# Minibinder designs against an AsnC family transcriptional regulator

The target was an AsnC family transcriptional regulator from a Marinimicrobia bacterium.

Target sequence: MQIDRTDKGILSELQSNARITNTELAKRVNLSPSSTLERVKKLEASGIIQQYVTLLNTKKAGYTCITFVEVTLARHGETPVKNFFKSITDMDEVLECHHITGEGDFLLKIATRDIPHYDELILHGLSALSNVQHLKTSVILSTFKHQTQLPI

Starting binder: MSELERFKENFPYANLIIYHIRPGYRIEIQGNISEEKYLRFKNYLLRRAKREGLEVKVKRGKNKVIIDAPEKDALKILMLILSFDEEDSQ

This is the structural model for those sequences.
């Protein structure tokens, strides 16, 4: 699917405010409301618009401990990797899971309410998985930038 | 004051890294820490751990403090680390 300049404008506006009305979006990209809606539906059907979500302030939501956890597996290959991913899919506190290059195999981003919650869920739960060899946790002490928008 | 905010005040510009090294934990405070602060922290942690019946080893590495604890004590040791206040340790 090719996206043109107008599609890029739509994506830019939606990334900034997904609650924008179709009428207001149409004005900003200089299209009729019907043409704008057609383009948005096309972008949704293509999968370039993956989903709409609300971002929360983690501290105000009661999540004071945000960590990156690097996981080293004992066994590798397609099946061990798929089994590991399946095991973490039901862990709601795991916000991100990435298969990475370097010394570790996966990088997780994990949100917990506090350090005791982190210990219970990650160090006792995650490390108890039979294929997990090592865990390394980096505790986020401060976040100076947190941006989700792609610069299209 | 949260535990992580207290840590930042007492170990400014240091990183907190936790390794799960079976059968225990290694916690590293990575940063340039003076010998005086290291000794105050070490004495505080060893005293509190002994009082609470917890096992811990504390040593100094290059630009870091290394704390090793068995899995059974690791959470309590981590919470003690985060509770350190240089003014209270004298």
């Amino acid at each position: 699917m090719q996206i043109d300049r107008t599609d890029k404008g739509i994506l830019s506006e939606l990334q900034s405010n997904a609650r924008i009305t179709n009428t207001e979006l149409a004005k900003r990209v200089n299209l009729s409301p019907s043409s704008t809606l057609e383009r948005v539906k096309k972008l949704e059907a293509s999968g370039i618009i993956q989903q709409y979500v609300t971002l929360l302030n983690t501290k105000k939501a009661g999540y004071t401990c945000i960590t990156f956890v690097e996981v080293t597996l004992a066994r590798h290959g397609e099946t061990p990797v798929k089994n590991f991913f399946k095991s973490i899919t039901d862990m709601d506190e795991v916000l991100e899971c990435h298969h990475i290059t370097g010394e570790g195999d996966f990088l997780l981003k994990i949100a917990t309410r506090d350090i005791p919650h982190y210990d219970e869920l990650i160090l006792h739960g995650l490390s108890a998985l039979s294929n997990v060899q090592h865990l390394k946790t980096s505790v986020i002490l401060s976040t100076f930038k947190h941006q989700t928008q792609l610069p299209i | 004051m949260s535990e992580l905010e207290r840590f930042k005040e007492n170990f400014p510009y240091a990183n907190l890294i936790i390794y799960h090294i079976r059968p225990g934990y290694r916690i590293e405070i990575q940063g340039n820490i003076s010998e005086e602060k290291y000794l105050r922290f070490k004495n505080y942690l060893l005293r509190r751990a002994k009082r609470e019946g917890l096992e811990v080893k504390v040593k100094r590495g290059k630009n870091k403090v290394i704390i090793d604890a068995p899995e059974k004590d690791a959470l309590k040791i981590l919470m003690l680390i985060l509770s350190f206040d240089e003014e209270d340790s004298q």

All structures and binding effects below were predicted by a model, and experiments might show something different.

## The binder's first two strands

The first design changed asparagine 15 to alanine and tyrosine 19 to histidine, and predicted affinity increased over the starting binder. Both positions lay in strand 1, but position 15 had no lasting contact with the target before or after. Tyr19 had rested against the target's Lys136. His19 kept that contact and also met the target's His134, forming a hydrogen bond with it. A compact ring with polar nitrogens plausibly suited this polar stretch of the target, although the alanine may have contributed indirectly. Both mutations were carried forward.

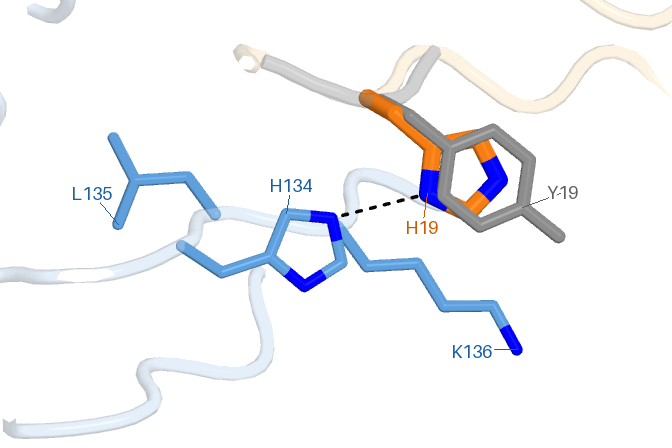
Tyrosine 19 to histidine, with the old side chain in gray, the new one in orange, and the target's His134, Leu135 and Lys136 in blue. The close-ups each come from a single predicted structure, whose polar contacts are dashed; the text counts only contacts that most of the models share.

Predicted affinity increased again with tyrosine 25 to valine and aspartate 85 to serine. In strand 2, Tyr25 had hydrogen-bonded to the target's Asp119 and leaned against its Leu123, whereas Val25 made no persistent contact. Position 85, in a loop, engaged the target in neither form. The contacts did not explain the gain, though valine's preference for strands may have helped the binder's own fold. This design became the running best.

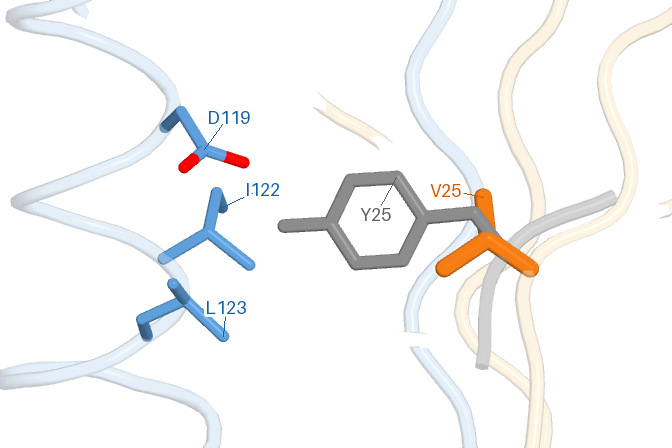
Tyrosine 25 to valine, shown with the target's Asp119, Ile122 and Leu123.

## Helix 3 and the patch around the target's Ile115

Changing leucine 75 to glutamine and leucine 82 to glutamine decreased predicted affinity sharply. Leu75, in helix 3, had covered the target's Ile115, Pro116 and Asp119, but Gln75 reached only Asp119. Farther along the helix, Gln82 still touched Ile115 as the leucine had. Polar amides were probably poor partners for this largely nonpolar patch, and a new hydrogen bond from the binder's Arg22 to the backbone of the target's Leu129 did not compensate. Neither mutation was kept.

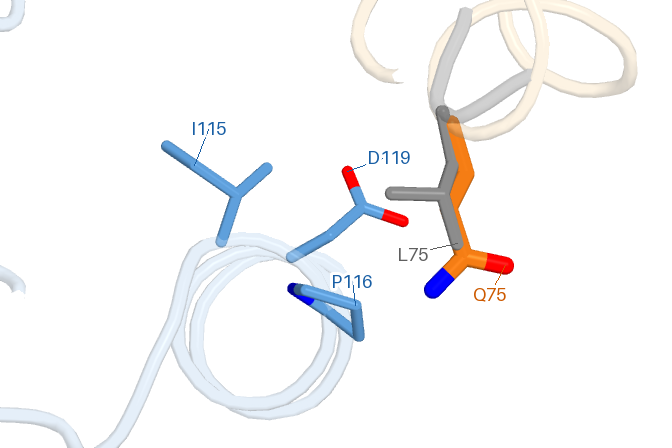
Leucine 75 to glutamine, beside the target's Ile115, Pro116 and Asp119.

The next design combined lysine 50 to glutamate with leucine 75 to threonine, and predicted affinity decreased. Position 50, in helix 2, had no regular contact with the target either way. Thr75 stayed against the target's Asp119 and hydrogen-bonded to it, but lost Ile115 and Pro116. Trading nonpolar coverage for a hydrogen bond seemed a poor exchange, though an effect of the charge reversal could not be excluded. The running best stood.

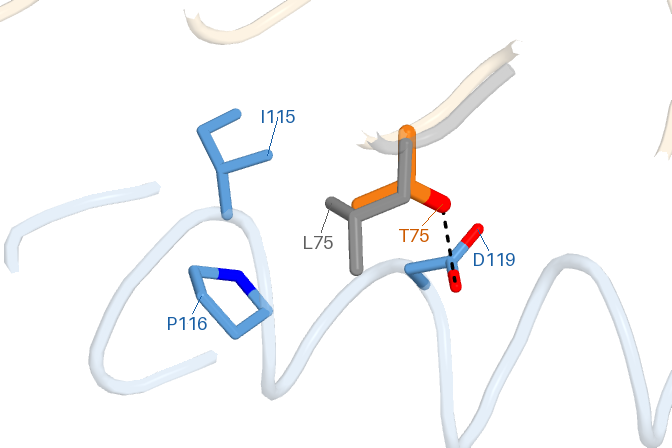
Leucine 75 to threonine, with the target's Ile115, Pro116 and Asp119.

With leucine 75 to isoleucine and leucine 78 to methionine, predicted affinity also decreased. Ile75 held the target's Ile115 and Asp119 but missed Pro116, which the binder's Met79 now touched. Met78 only grazed Ile115, where Leu78 had sat firmly. Both replacements were hydrophobic, which suggested that shape mattered here too: isoleucine branches closer to the backbone than leucine, and methionine is slimmer and more flexible. Both leucines were retained.

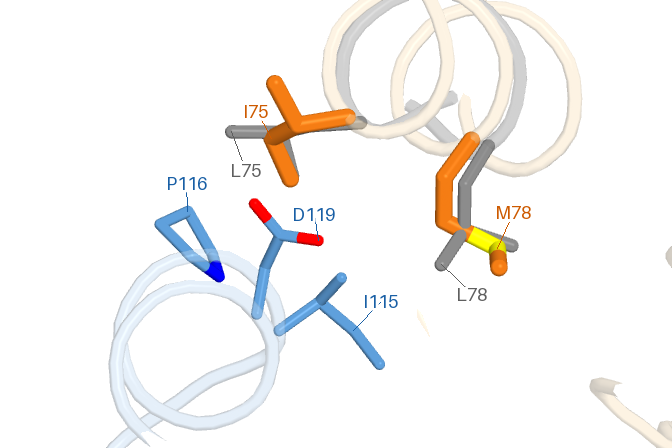
Leucine 75 to isoleucine and leucine 78 to methionine, near the target's Ile115, Pro116 and Asp119.

Isoleucine 18 to leucine, together with leucine 75 to lysine, brought a large decrease in predicted affinity. In strand 1, Leu18 preserved the backbone hydrogen bond to the target's Thr137 but lost the isoleucine's contact with the target's Tyr118. Lys75 lay along the target's Pro116 and Asp119 and no longer reached Ile115. Despite the neighboring acid, no salt bridge appeared. Either loss of packing could have been responsible, and the design was dropped.

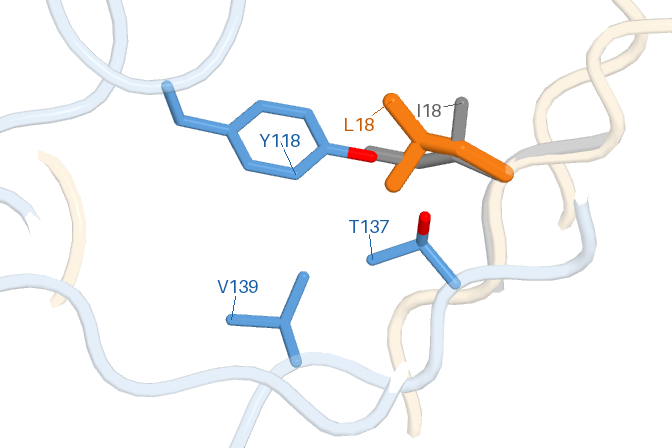
Isoleucine 18 to leucine, shown with the target's Tyr118, Thr137 and Val139.

## Helix 1 and the target's Val139 and Leu141

Predicted affinity was essentially unchanged by leucine 4 to phenylalanine and phenylalanine 7 to tyrosine, both in helix 1. Leu4 had touched the target's Val139, and the larger Phe4 extended to Cys65, Ile115 and Leu141 as well. Tyr7 met the target's Leu141 just as Phe7 had. The surface apparently had room for a ring at position 4, but the wider contact brought no net benefit in this pairing. The running best stayed as it was.

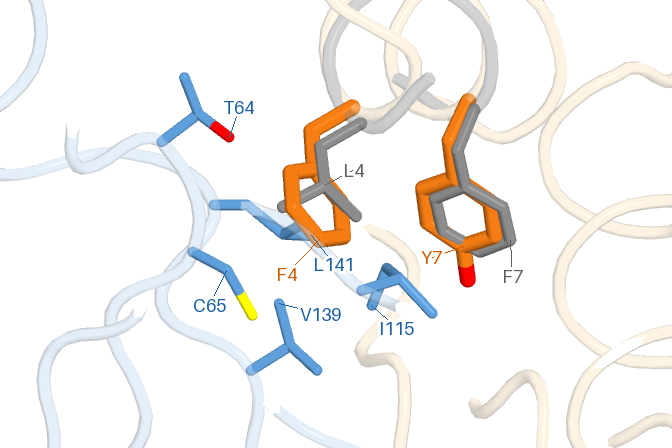
Leucine 4 to phenylalanine and phenylalanine 7 to tyrosine, with the target's Thr64, Cys65, Ile115, Val139 and Leu141.

Pairing leucine 4 to phenylalanine with glutamate 5 to histidine likewise left predicted affinity about level. Phe4 made the same broad contact. Glu5 had formed a salt bridge with the target's Lys59, while His5 had no stable partner. Meanwhile, the binder's Glu3 gained a hydrogen bond to the target's Thr64 and a contact with Asp114. The gains and the loss may have cancelled, or each may have mattered little. Neither mutation was adopted.

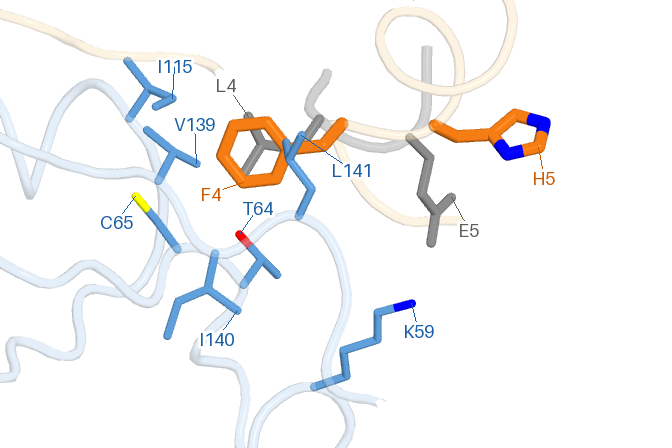
Leucine 4 to phenylalanine and glutamate 5 to histidine, among the target's Lys59, Thr64, Cys65, Ile115, Val139, Ile140 and Leu141.

## Strand 1 and the contacts flanking it

A design with isoleucine 18 to alanine and leucine 75 to valine showed a steep decrease in predicted affinity. The model could not place this binder reliably, so its new contacts were unknown. In the running best, Ile18 had met the target's Tyr118 and bonded through its backbone to Thr137, while Leu75 had spanned the target's Ile115, Pro116 and Asp119. Shortening both side chains may have removed too much nonpolar support from strand and helix at once. The design was set aside.

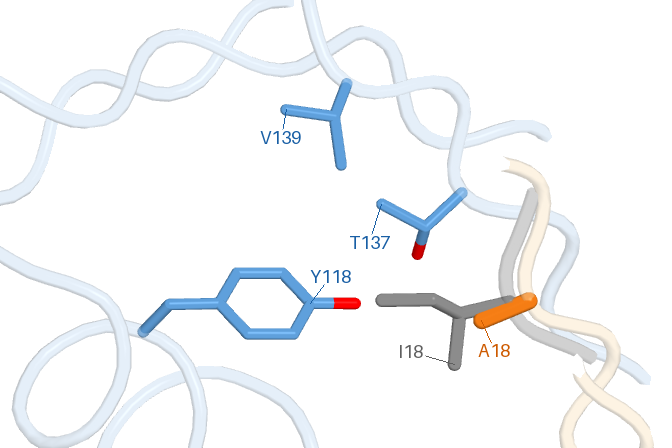
Isoleucine 18 to alanine, with the target's Tyr118, Thr137 and Val139.

Lysine 8 to leucine with arginine 22 to tyrosine decreased predicted affinity. From helix 1, Lys8 had lain against the target's Leu141 and hydrogen-bonded both to that residue's backbone and to Ser142. Leu8, having no polar tip, kept only the packing. In the loop after strand 1, Tyr22 lost the arginine's hydrogen bond to the backbone of the target's Ser127, and the binder's Ile21 slipped away from the target's His134. The lost polar contacts were a likely cause, though their shares could not be separated. The running best was unchanged.

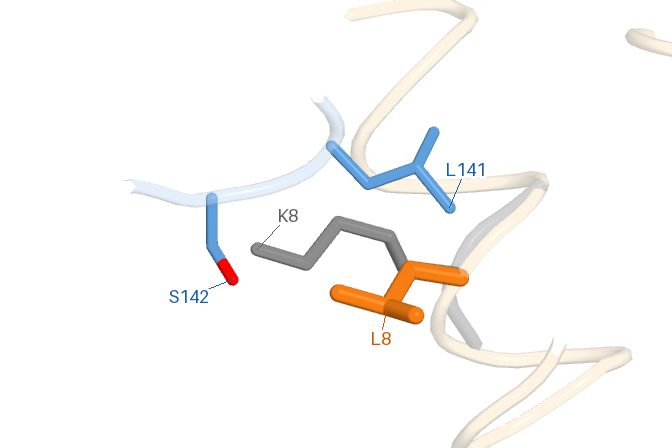
Lysine 8 to leucine, beside the target's Leu141 and Ser142.

When lysine 8 to tyrosine was combined with histidine 19 to glutamine, predicted affinity decreased greatly. Tyr8 stayed against the target's Leu141 but formed neither of the lysine's hydrogen bonds. Gln19 reproduced the histidine's hydrogen bond to the target's His134 and its contact with Lys136. The visible loss was therefore at position 8, where a flexible chain ending in an amine seemed to fit better than a ring. The glutamine could still have had a cost, and both mutations were discarded.

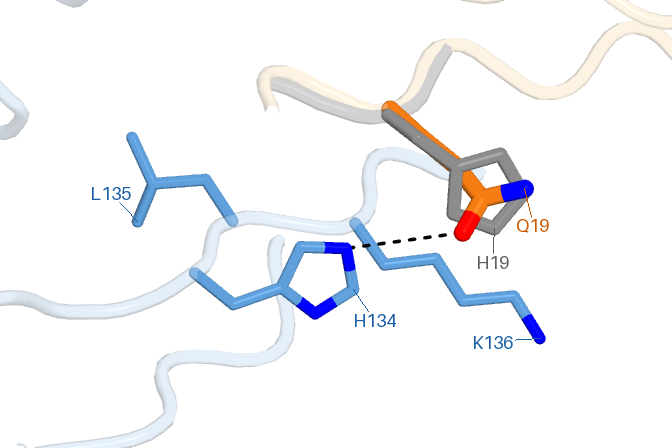
Histidine 19 to glutamine, shown with the target's His134, Leu135 and Lys136.

A large decrease in predicted affinity followed leucine 16 to tyrosine and glutamate 71 to leucine. No dependable binding arrangement emerged for this design. Leu16, in strand 1, had met the target's Val139 through both its side chain and backbone hydrogen bonding, and Glu71, in helix 3, had rested against the target's Leu123. A bulky tyrosine might have crowded the paired strands, but without a trustworthy structure this remained a guess. Neither mutation was carried forward.

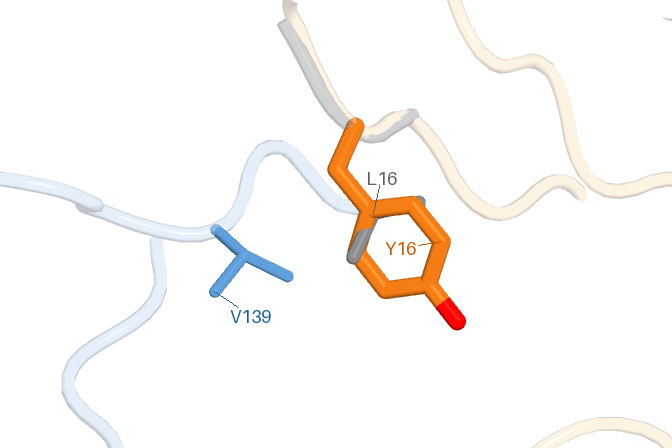
Leucine 16 to tyrosine, next to the target's Val139.

## Strand 1 near the target's Gln133 and His134

Isoleucine 21 to phenylalanine and proline 23 to glycine together increased predicted affinity. Ile21, at the end of strand 1, had sat against the target's His134, whereas Phe21 only brushed Gln133 and His134. Loop position 23 made no sustained contact in either form, and the binder's Arg22 lost its hydrogen bond to the backbone of the target's Ser127. These contacts did not account for the gain. Glycine may have relaxed the turn, or phenylalanine may have supported the strand. The design became the running best.

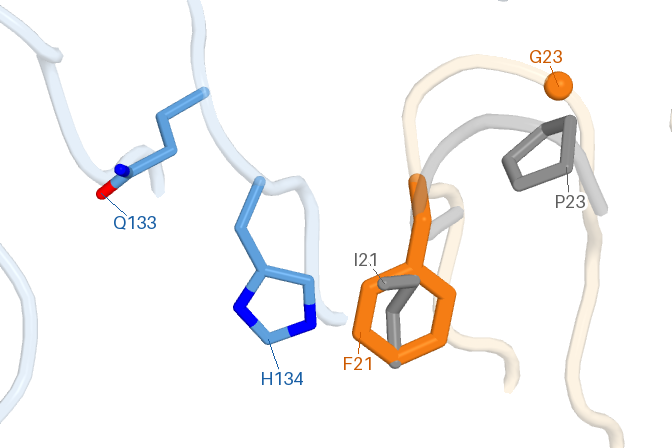
Isoleucine 21 to phenylalanine and proline 23 to glycine, with the target's Gln133 and His134.

Predicted affinity decreased with phenylalanine 21 to isoleucine and leucine 75 to alanine. Ile21 regained a firmer contact with the target's His134, but the small Ala75 touched only Asp119, leaving Ile115 and Pro116. Elsewhere, the binder's Ile18 gained packing with the target's Thr137, its Glu71 hydrogen-bonded to the target's Ser127, and its Leu4 lost the target's Cys65. The result fitted a need for leucine's reach at position 75, although the reversal at 21 may also have counted. The running best was retained.

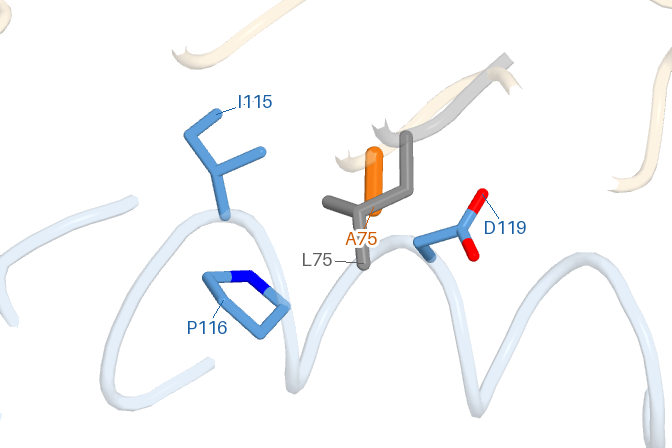
Leucine 75 to alanine, near the target's Ile115, Pro116 and Asp119.

Restoring two starting residues, histidine 19 to tyrosine and phenylalanine 21 to isoleucine, decreased predicted affinity. Tyr19 kept the target's Lys136 but gave up both the hydrogen bond and the packing with His134. Ile21 only skimmed His134, and the phenylalanine's faint contact with the target's Gln133 disappeared. This agreed with the first design in pointing toward histidine at 19, again without isolating it. Neither reversal was kept.

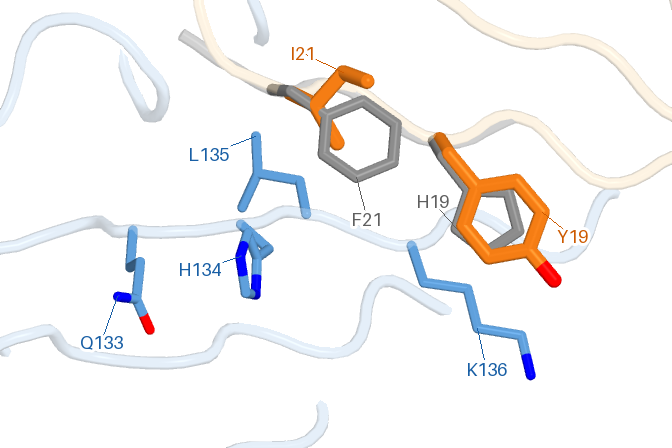
Histidine 19 to tyrosine and phenylalanine 21 to isoleucine, along the target's Gln133, His134, Leu135 and Lys136.

Phenylalanine 7 to valine plus phenylalanine 21 to tyrosine decreased predicted affinity substantially. In helix 1, Val7 hardly reached the target's Leu141, which Phe7 had covered, although the binder's Leu4 now touched it. Tyr21 sat more firmly against the target's His134 than Phe21 had. Losing the ring at position 7 was the more evident explanation, but the added hydroxyl at 21 could not be ruled out. The design was not adopted.

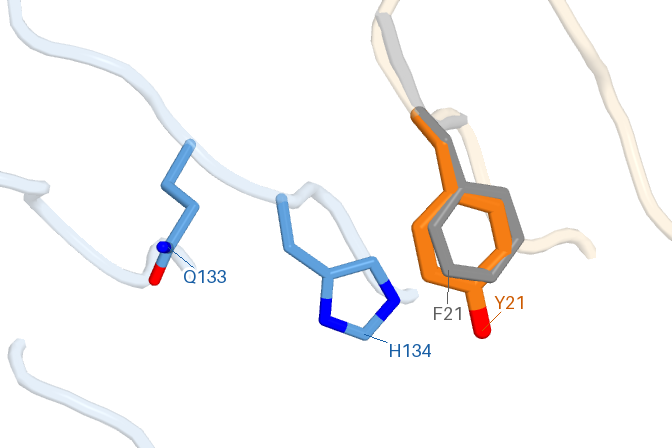
Phenylalanine 21 to tyrosine, beside the target's Gln133 and His134.

## What the predictions favored at this interface

The best design overall was the one that introduced Phe21 and Gly23, on top of Ala15, His19, Val25 and Ser85. Its predicted affinity was far higher than that of the starting binder, and its interface was modelled with confidence.

Final binder: MSELERFKENFPYAALIIHHFRGGVRIEIQGNISEEKYLRFKNYLLRRAKREGLEVKVKRGKNKVIIDAPEKDALKILMLILSFSEEDSQ

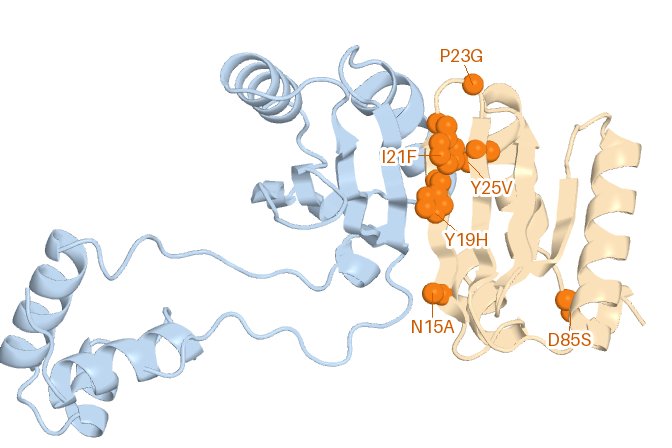
The final complex, with the target in pale blue, the binder in pale orange, and the side chains that differ from the start as orange spheres.

Because mutations came in pairs, the preferences at single positions remained inferences. The predictions favored a binder strand paired with the target's own, with backbone hydrogen bonds from Leu16, Ile18 and His20 to the target's Val139, Thr137 and Leu135, respectively. Along it, they favored leucine at 16 against the target's Val139, isoleucine at 18 against Tyr118, and histidine at 19 to meet His134 and Lys136. The binder's Ile17 and His20 added packing but were never varied. Phe21 with Gly23, and Val25 with Ser85, were favored for reasons the contacts did not reveal.

In helix 3, the predictions favored a nonpolar face of Leu75, Leu78, Met79 and Leu82 over the target's Ile115. Every design that replaced Leu75 had lower predicted affinity, whether the substitute was polar, charged, smaller or differently branched. In helix 1, leucine or phenylalanine served at 4. An aromatic ring at 7 covered the target's Leu141, and lysine at 8 supplied hydrogen bonds to the target's Leu141 backbone and Ser142.

The changes to avoid, on these predictions, were putting polar residues on the helix 3 face, shrinking positions 7, 18 or 75, removing the amine at 8, and possibly adding bulk at 16.